# Interface mutations in a minibinder against a Salmonella secretion system chaperone

The target is a secretion system chaperone from Salmonella.

Target sequence: MKKDPTLQQAHDTMRFFRRGGSLRMLLDDDVTQPLNTLYRYATQLMEVKEFAGAARLFQLLTIYDAWSFDYWFRLGECCQAQKHWGEAIYAYGRAAQIKIDAPQAPWAAAECYLACDNVCYAIKALKAVVRICGEVSEHQILRQRAEKMLQQLSDRS

Starting binder sequence: MSREESSRLLIFVVLRALEVPPPPSFSPEEIEYFERLADRGEIERSAMDLVEVFRAIVAALRA

In silico complex, binder last:
Amino acid sequence: MKKDPTLQQAHDTMRFFRRGGSLRMLLDDDVTQPLNTLYRYATQLMEVKEFAGAARLFQLLTIYDAWSFDYWFRLGECCQAQKHWGEAIYAYGRAAQIKIDAPQAPWAAAECYLACDNVCYAIKALKAVVRICGEVSEHQILRQRAEKMLQQLSDRS
Amino acid sequence: MSREESSRLLIFVVLRALEVPPPPSFSPEEIEYFERLADRGEIERSAMDLVEVFRAIVAALRA
């Protein structure tokens, strides 16, 4: 008879993840292909606006690989689409910590902060967008949008 | 069981555990076949252990 792994494995697994581990480090590569299929299916669910189902899949994927920008960013998009602002902001925050040079995550977080009327944090996120965009040509449209938004928010002081 | 079939079975079991409907590429006959395999305990033990770990992690995160 198999032990009840739910409580014992949950304690050991949560300790591992608290120390920065990910489930990917514990599992072999044989599960990578089916998990990629689940990722693609989750994106298809987003396309048909089934955001709750997609979010459950992306949440599982963030447990598998807590260092994936794409998993966290996609989870944020699903939560944002459901107007779950706090969950979206958390997911975008994790994505931003993984790719510090990707302005898309703090931009999306700023949108969520504005949607729940957290103007102070929206300003902080927009300033991060401008800083990350810098003079990189691919980011100049986003930089200009963030600068315009910052100006609009400061005019309301 | 082929590697391809094992991969599809893992996908099916995960989707079932998360209460997400399987994609259209899973035929009703394939779904019934995989449900019978799951009910008979004919799933490879390592695949079931993986699903149990994922379920426990999701439950712990929701607590």

All structures and outcomes described here come from prediction, not from measurements of binding.

## Helix 3 and the loop after helix 1

The first design carries A56W in binder helix 3 and is predicted to bind more weakly than the starting sequence, which remains the current lead. A56 has no consistent contact with the target, and with tryptophan in its place the binder cannot be positioned reliably. The large indole may be hard to accommodate, but the contacts do not establish a cause.

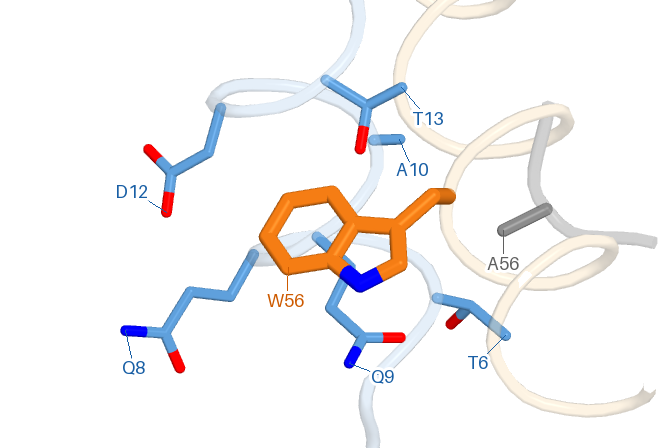
Binder mutation A56W near target Q9, A10 and T13, with the old side chain in gray, the new one in orange and target residues in blue. These views use one predicted model apiece and draw its polar contacts as dashes; a bond that most other predictions lack is treated as absent in the text.

R62Y, near the end of helix 3, is predicted to be neutral and is not retained. Neither side chain engages the target steadily. The binder shifts, bringing its S7 against target P34 and its V14 against target L60, while binder V20 leaves target L57. These changes may offset one another.

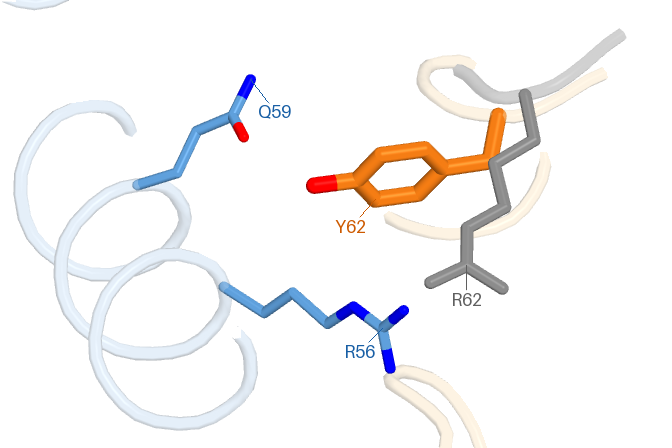
Binder mutation R62Y with target R56 and Q59.

D49Q, earlier in the same helix, is disfavored by the calculation. The aspartate only grazes target K2, and the glutamine design yields no dependable binding geometry. Loss of a weak attraction to the lysine, with nothing to replace it, could contribute, although so marginal a contact is thin evidence.

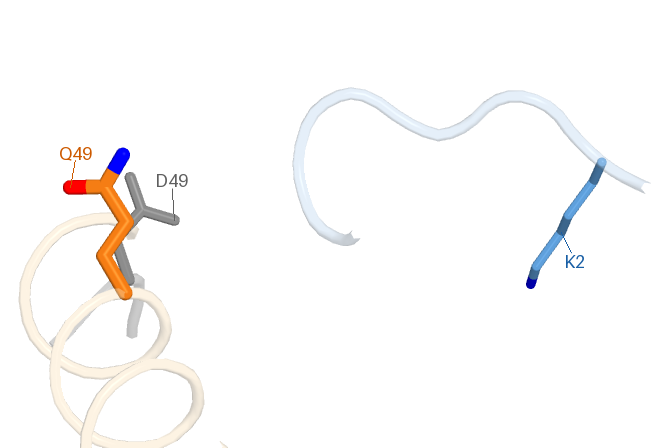
Binder mutation D49Q with target K2.

In the loop after binder helix 1, P21D is predicted to be strongly deleterious. P21 forms a backbone hydrogen bond with target Y41, whereas the placement of the mutant binder is uncertain. Because proline restricts the backbone, it plausibly holds the loop in a shape suited to Y41 that a more flexible, charged aspartate does not maintain.

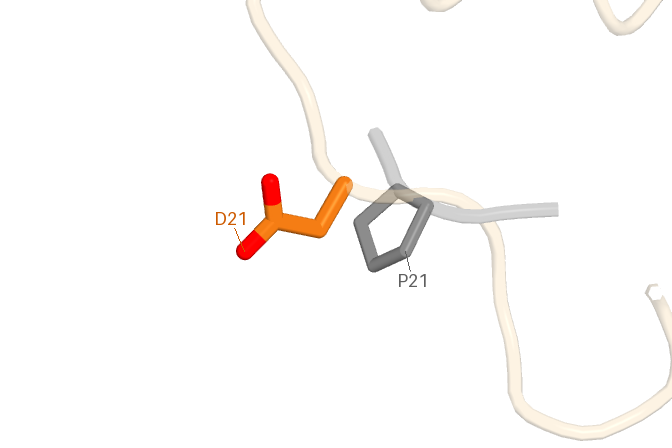
Binder mutation P21D, with no target residue near enough to be drawn.

## Along helix 3

D49I comes out ahead of the starting sequence in the prediction and becomes the current lead. Where aspartate only brushes target K2, isoleucine rests against target L26 and L27. The binder also repositions: its L50, V53 and A56 gain contacts with target L23, F17 and A10, respectively. In exchange, binder F54 and I57 leave target L23, and binder A60 leaves target M14. Since glutamine also removes the charge yet is disfavored, the benefit probably comes from presenting a nonpolar side chain to the target's leucines.

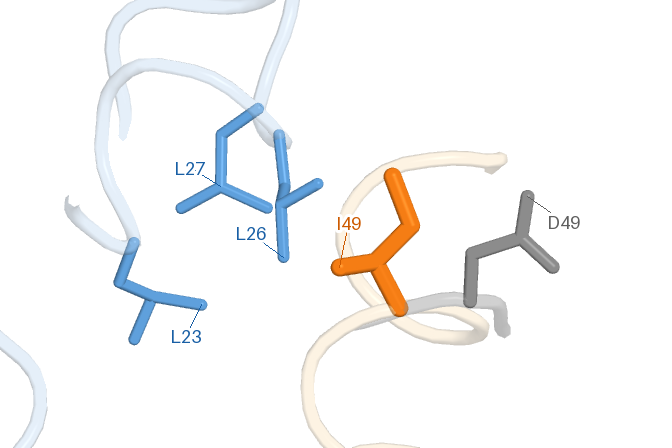
Binder mutation D49I with target L23, L26 and L27.

Adding I57L to this lead makes the predicted affinity much lower. Binder I57 lies against target I63, but the leucine design has no well-defined position on the target. The two side chains are equal in size and similarly hydrophobic, so the result suggests a sensitivity to shape, perhaps to isoleucine's branch close to the backbone.

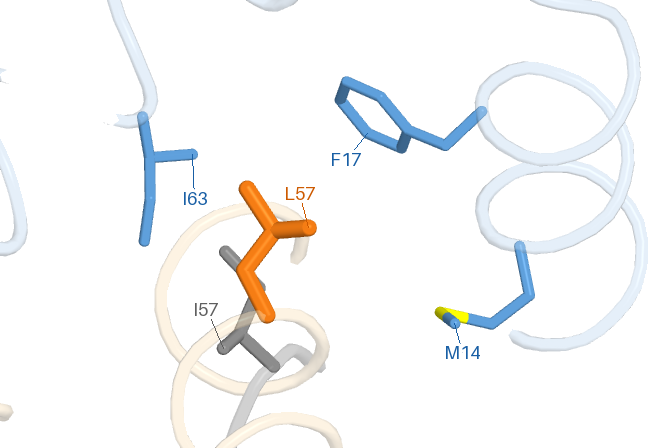
Binder mutation I57L with target M14, F17 and I63.

E52L is predicted to be beneficial and joins D49I in the current lead. Neither glutamate nor leucine makes a persistent target contact here. Elsewhere, binder F54 gains a contact with target I63, and binder A56 loses its contact with target A10. The effect therefore appears indirect, possibly through a change in local charge or in the seating of helix 3.

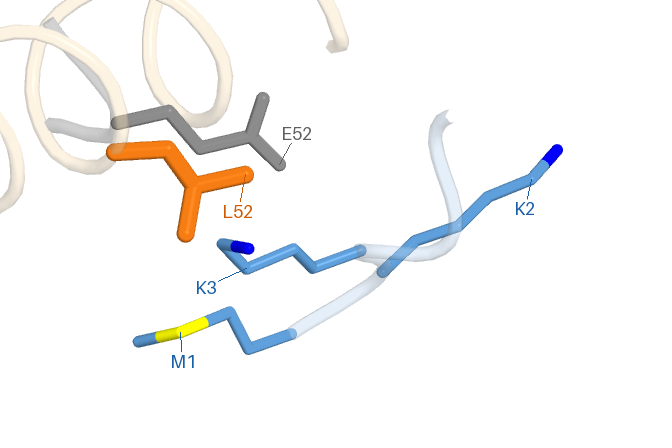
Binder mutation E52L with target M1, K2 and K3.

M48G comes out behind the new lead in the prediction. Position 48 has no stable contact with the target before or after the mutation, yet the binder moves. Its L50 reaches target V31, while its L10, I49 and V53 separate from target V31, L27 and F17, respectively. Glycine removes the side chain and tends to destabilize helices, so methionine may be supporting the structure that presents these residues.

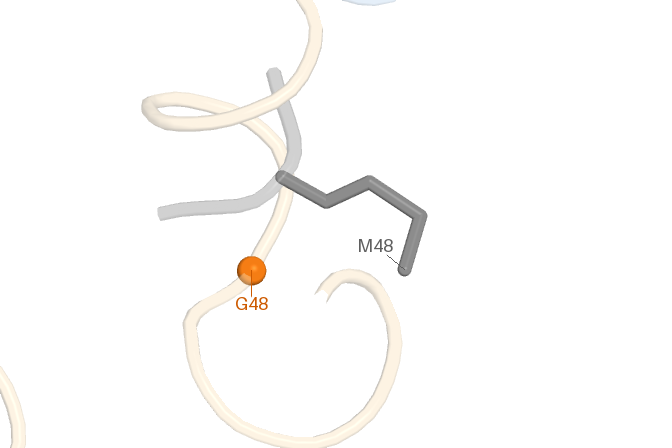
Binder mutation M48G, with no target residue within drawing range.

## Helix 1 and the adjoining loop

S7M, in binder helix 1, is strongly disfavored by the calculation. Serine sits against target P34, and methionine keeps that contact while extending to target Q33. However, binder L10 loses target V31, and binder F54 loses target I63. The longer side chain may disturb the fit of the binder as a whole, so that an added local contact comes at a greater cost elsewhere.

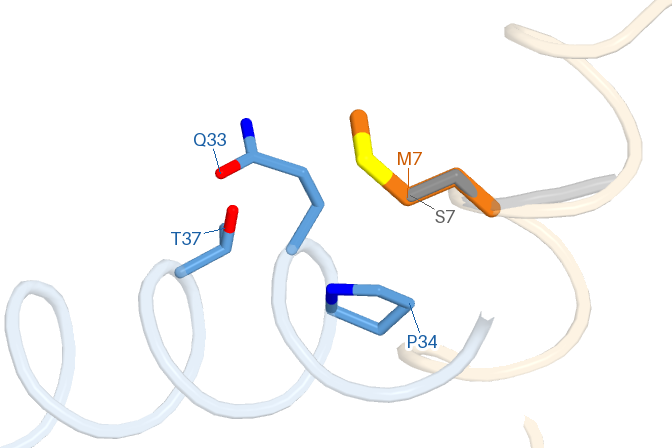
Binder mutation S7M with target Q33, P34 and T37.

The design with P23F in the loop is predicted to bind much more weakly than the current lead. Binder P23 lies against target Y41, and with phenylalanine the calculation finds no reliable arrangement of the complex. Proline rings often pair well with aromatic side chains and also stiffen loops. Phenylalanine, though nonpolar, probably cannot reproduce that compact, constrained fit.

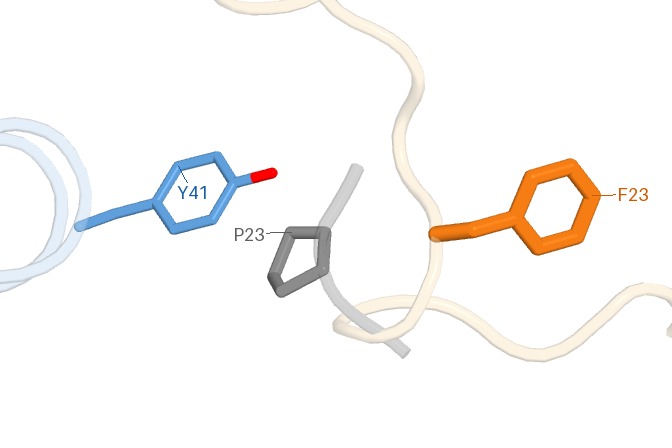
Binder mutation P23F with target Y41.

With I11Q in helix 1, predicted affinity is far lower. Glutamine touches the same target residues as isoleucine, namely P34, T37 and L38, so the difference probably lies in the chemistry of the contact. An amide placed against this largely nonpolar patch would give up hydrogen bonds to water with little compensation, whereas isoleucine is favorably buried.

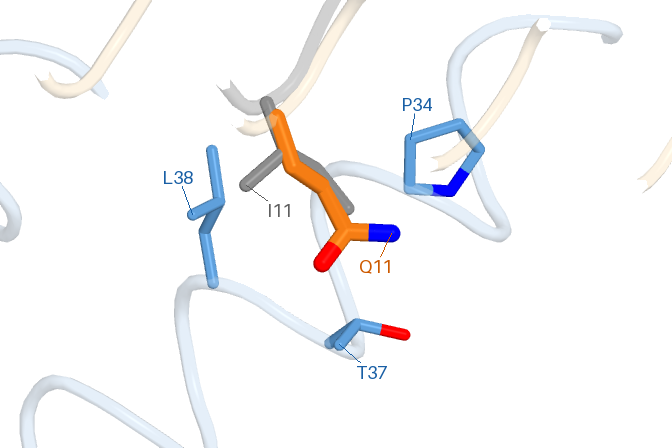
Binder mutation I11Q with target P34, T37 and L38.

The loop mutation E19G is predicted to be highly deleterious. Glutamate makes only glancing contact with target R56, and glycine has no steady partner. The losses extend into helix 1, where binder L10, V14 and L18 no longer pack against target V31, L60 and R56, respectively. Added flexibility may loosen the end of the helix, and removing a negative charge near the arginine may also matter.

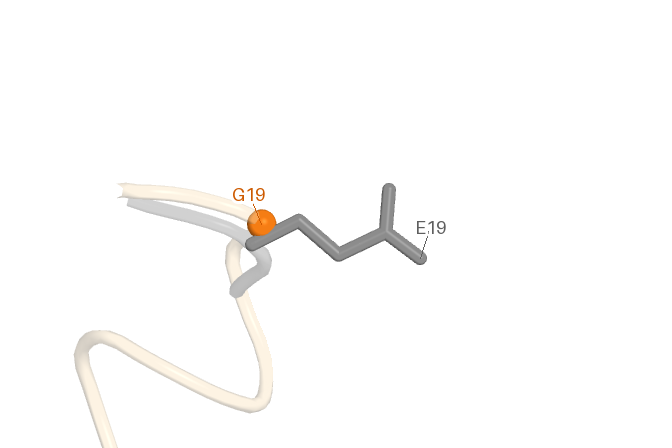
Binder mutation E19G, with no target residue close enough to appear.

## Helix 3 between positions 48 and 57

M48S is disfavored by the calculation relative to the current lead, which still carries only D49I and E52L. Serine, like methionine, has no lasting target contact, but the binder shifts. Its L50 exchanges target L23 for V31, and its F54 picks up target L23 and L35. As with glycine, binder L10 loses target V31 and binder I49 loses target L27. The shared losses suggest that a small residue at position 48 supports helix 3 less well.

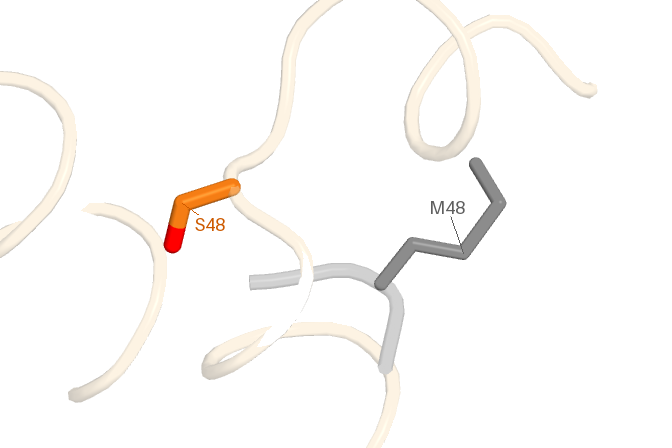
Binder mutation M48S, with no target residue near enough to be shown.

M48Y comes out far behind in the prediction. The methionine has no regular target contact to lose, and the tyrosine design cannot be placed with confidence, so contacts offer no explanation. Taken with glycine and serine, the result suggests that bulk alone is insufficient and that the site suits a flexible, nonpolar, helix-forming residue.

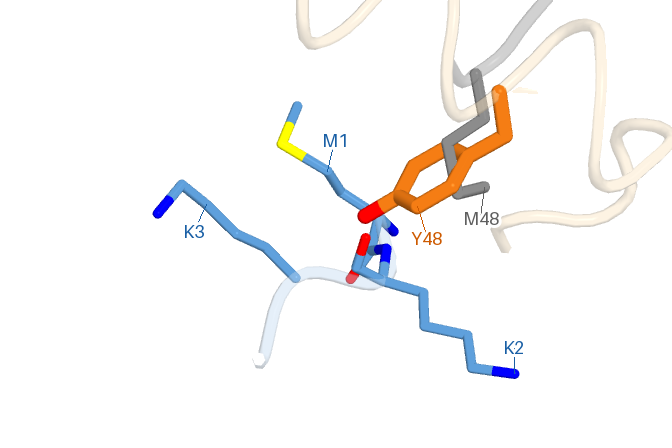
Binder mutation M48Y with target M1, K2 and K3.

The F54S design is predicted to bind much more tightly and becomes the current lead. Phenylalanine contacts target Q59, L60 and I63, whereas serine only skims L60. Binder V53 now meets target L60 instead of F17, binder I49 gains target L23, and binder R3 in helix 1 forms a salt bridge with target D30. Contacts of binder V14 with target L60 and of binder L50 with target L23 disappear. One interpretation is that the aromatic ring, despite its own contacts, keeps neighboring side chains from a better fit.

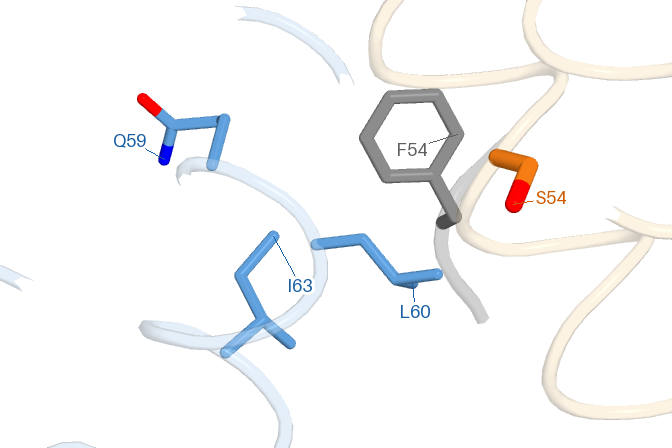
Binder mutation F54S with target Q59, L60 and I63.

I57V is predicted to be neutral against this lead, and isoleucine is kept. Binder I57 now contacts target Q59, L60 and I63, while valine contacts target R56 and Q59. Valine shares isoleucine's branching at the beta carbon, which may explain why it is tolerated when leucine is not. The comparison is imperfect, however, because the leucine design lacks E52L and F54S.

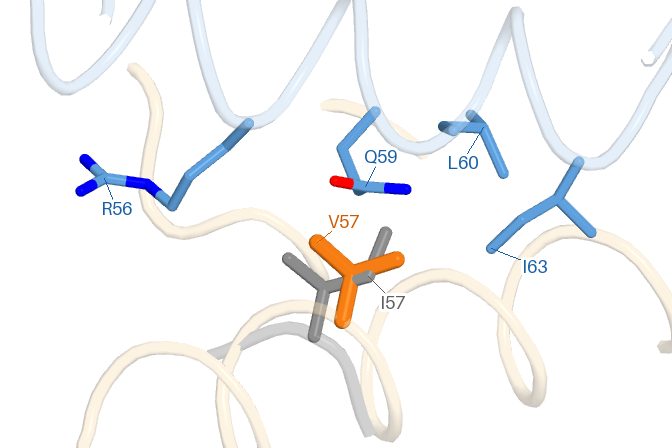
Binder mutation I57V with target R56, Q59, L60 and I63.

## The complete interface

The best design in the series combines D49I, E52L and F54S. It comes out far ahead of the starting sequence in the prediction, and its interface is modelled with confidence.

Final binder sequence: MSREESSRLLIFVVLRALEVPPPPSFSPEEIEYFERLADRGEIERSAMILVLVSRAIVAALRA

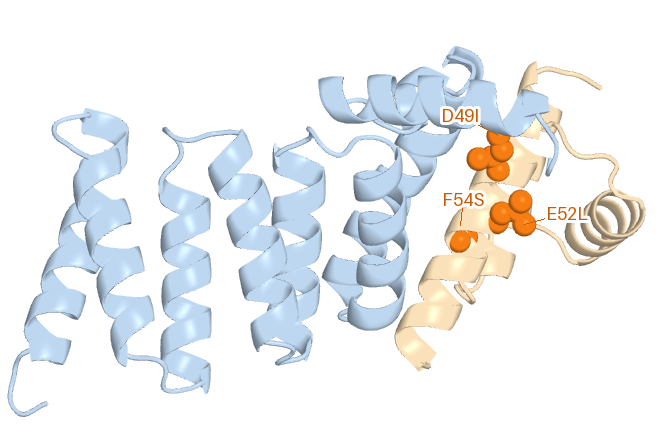
The final complex, with the target in pale blue, the binder in pale orange and the side chains introduced by D49I, E52L and F54S as orange spheres.

The predictions favor a binder that covers the target's nonpolar helical surfaces with aliphatic side chains. On binder helix 1, L10, I11, V14, L15 and L18 cover a surface that includes target V31, P34, L38, Y41, L57 and L60. Position 11 favors isoleucine over polar glutamine, and position 7 favors small serine over methionine. At the edge of this patch, binder R3 pairs with target D30.

In the binder loop, the calculation favors keeping P21 and P23 at target Y41. It also favors keeping E19, which forms a backbone hydrogen bond with target R56 in the final model. Each replacement tried at these positions carries a large predicted penalty.

On binder helix 3, the preferred pattern is a hydrophobic residue at 49 against target L23 and L27, a small residue at 54, and a beta-branched residue at 57. In that arrangement, binder V53 and I57 cover target L60 and I63. Leucine at 52 and methionine at 48 are favored even without steady target contacts. The predictions argue against glutamine at 49, against glycine, serine or tyrosine at 48, and against leucine at 57 in the background tested. They also disfavor the aromatic bulk of phenylalanine at 54 and tryptophan at 56.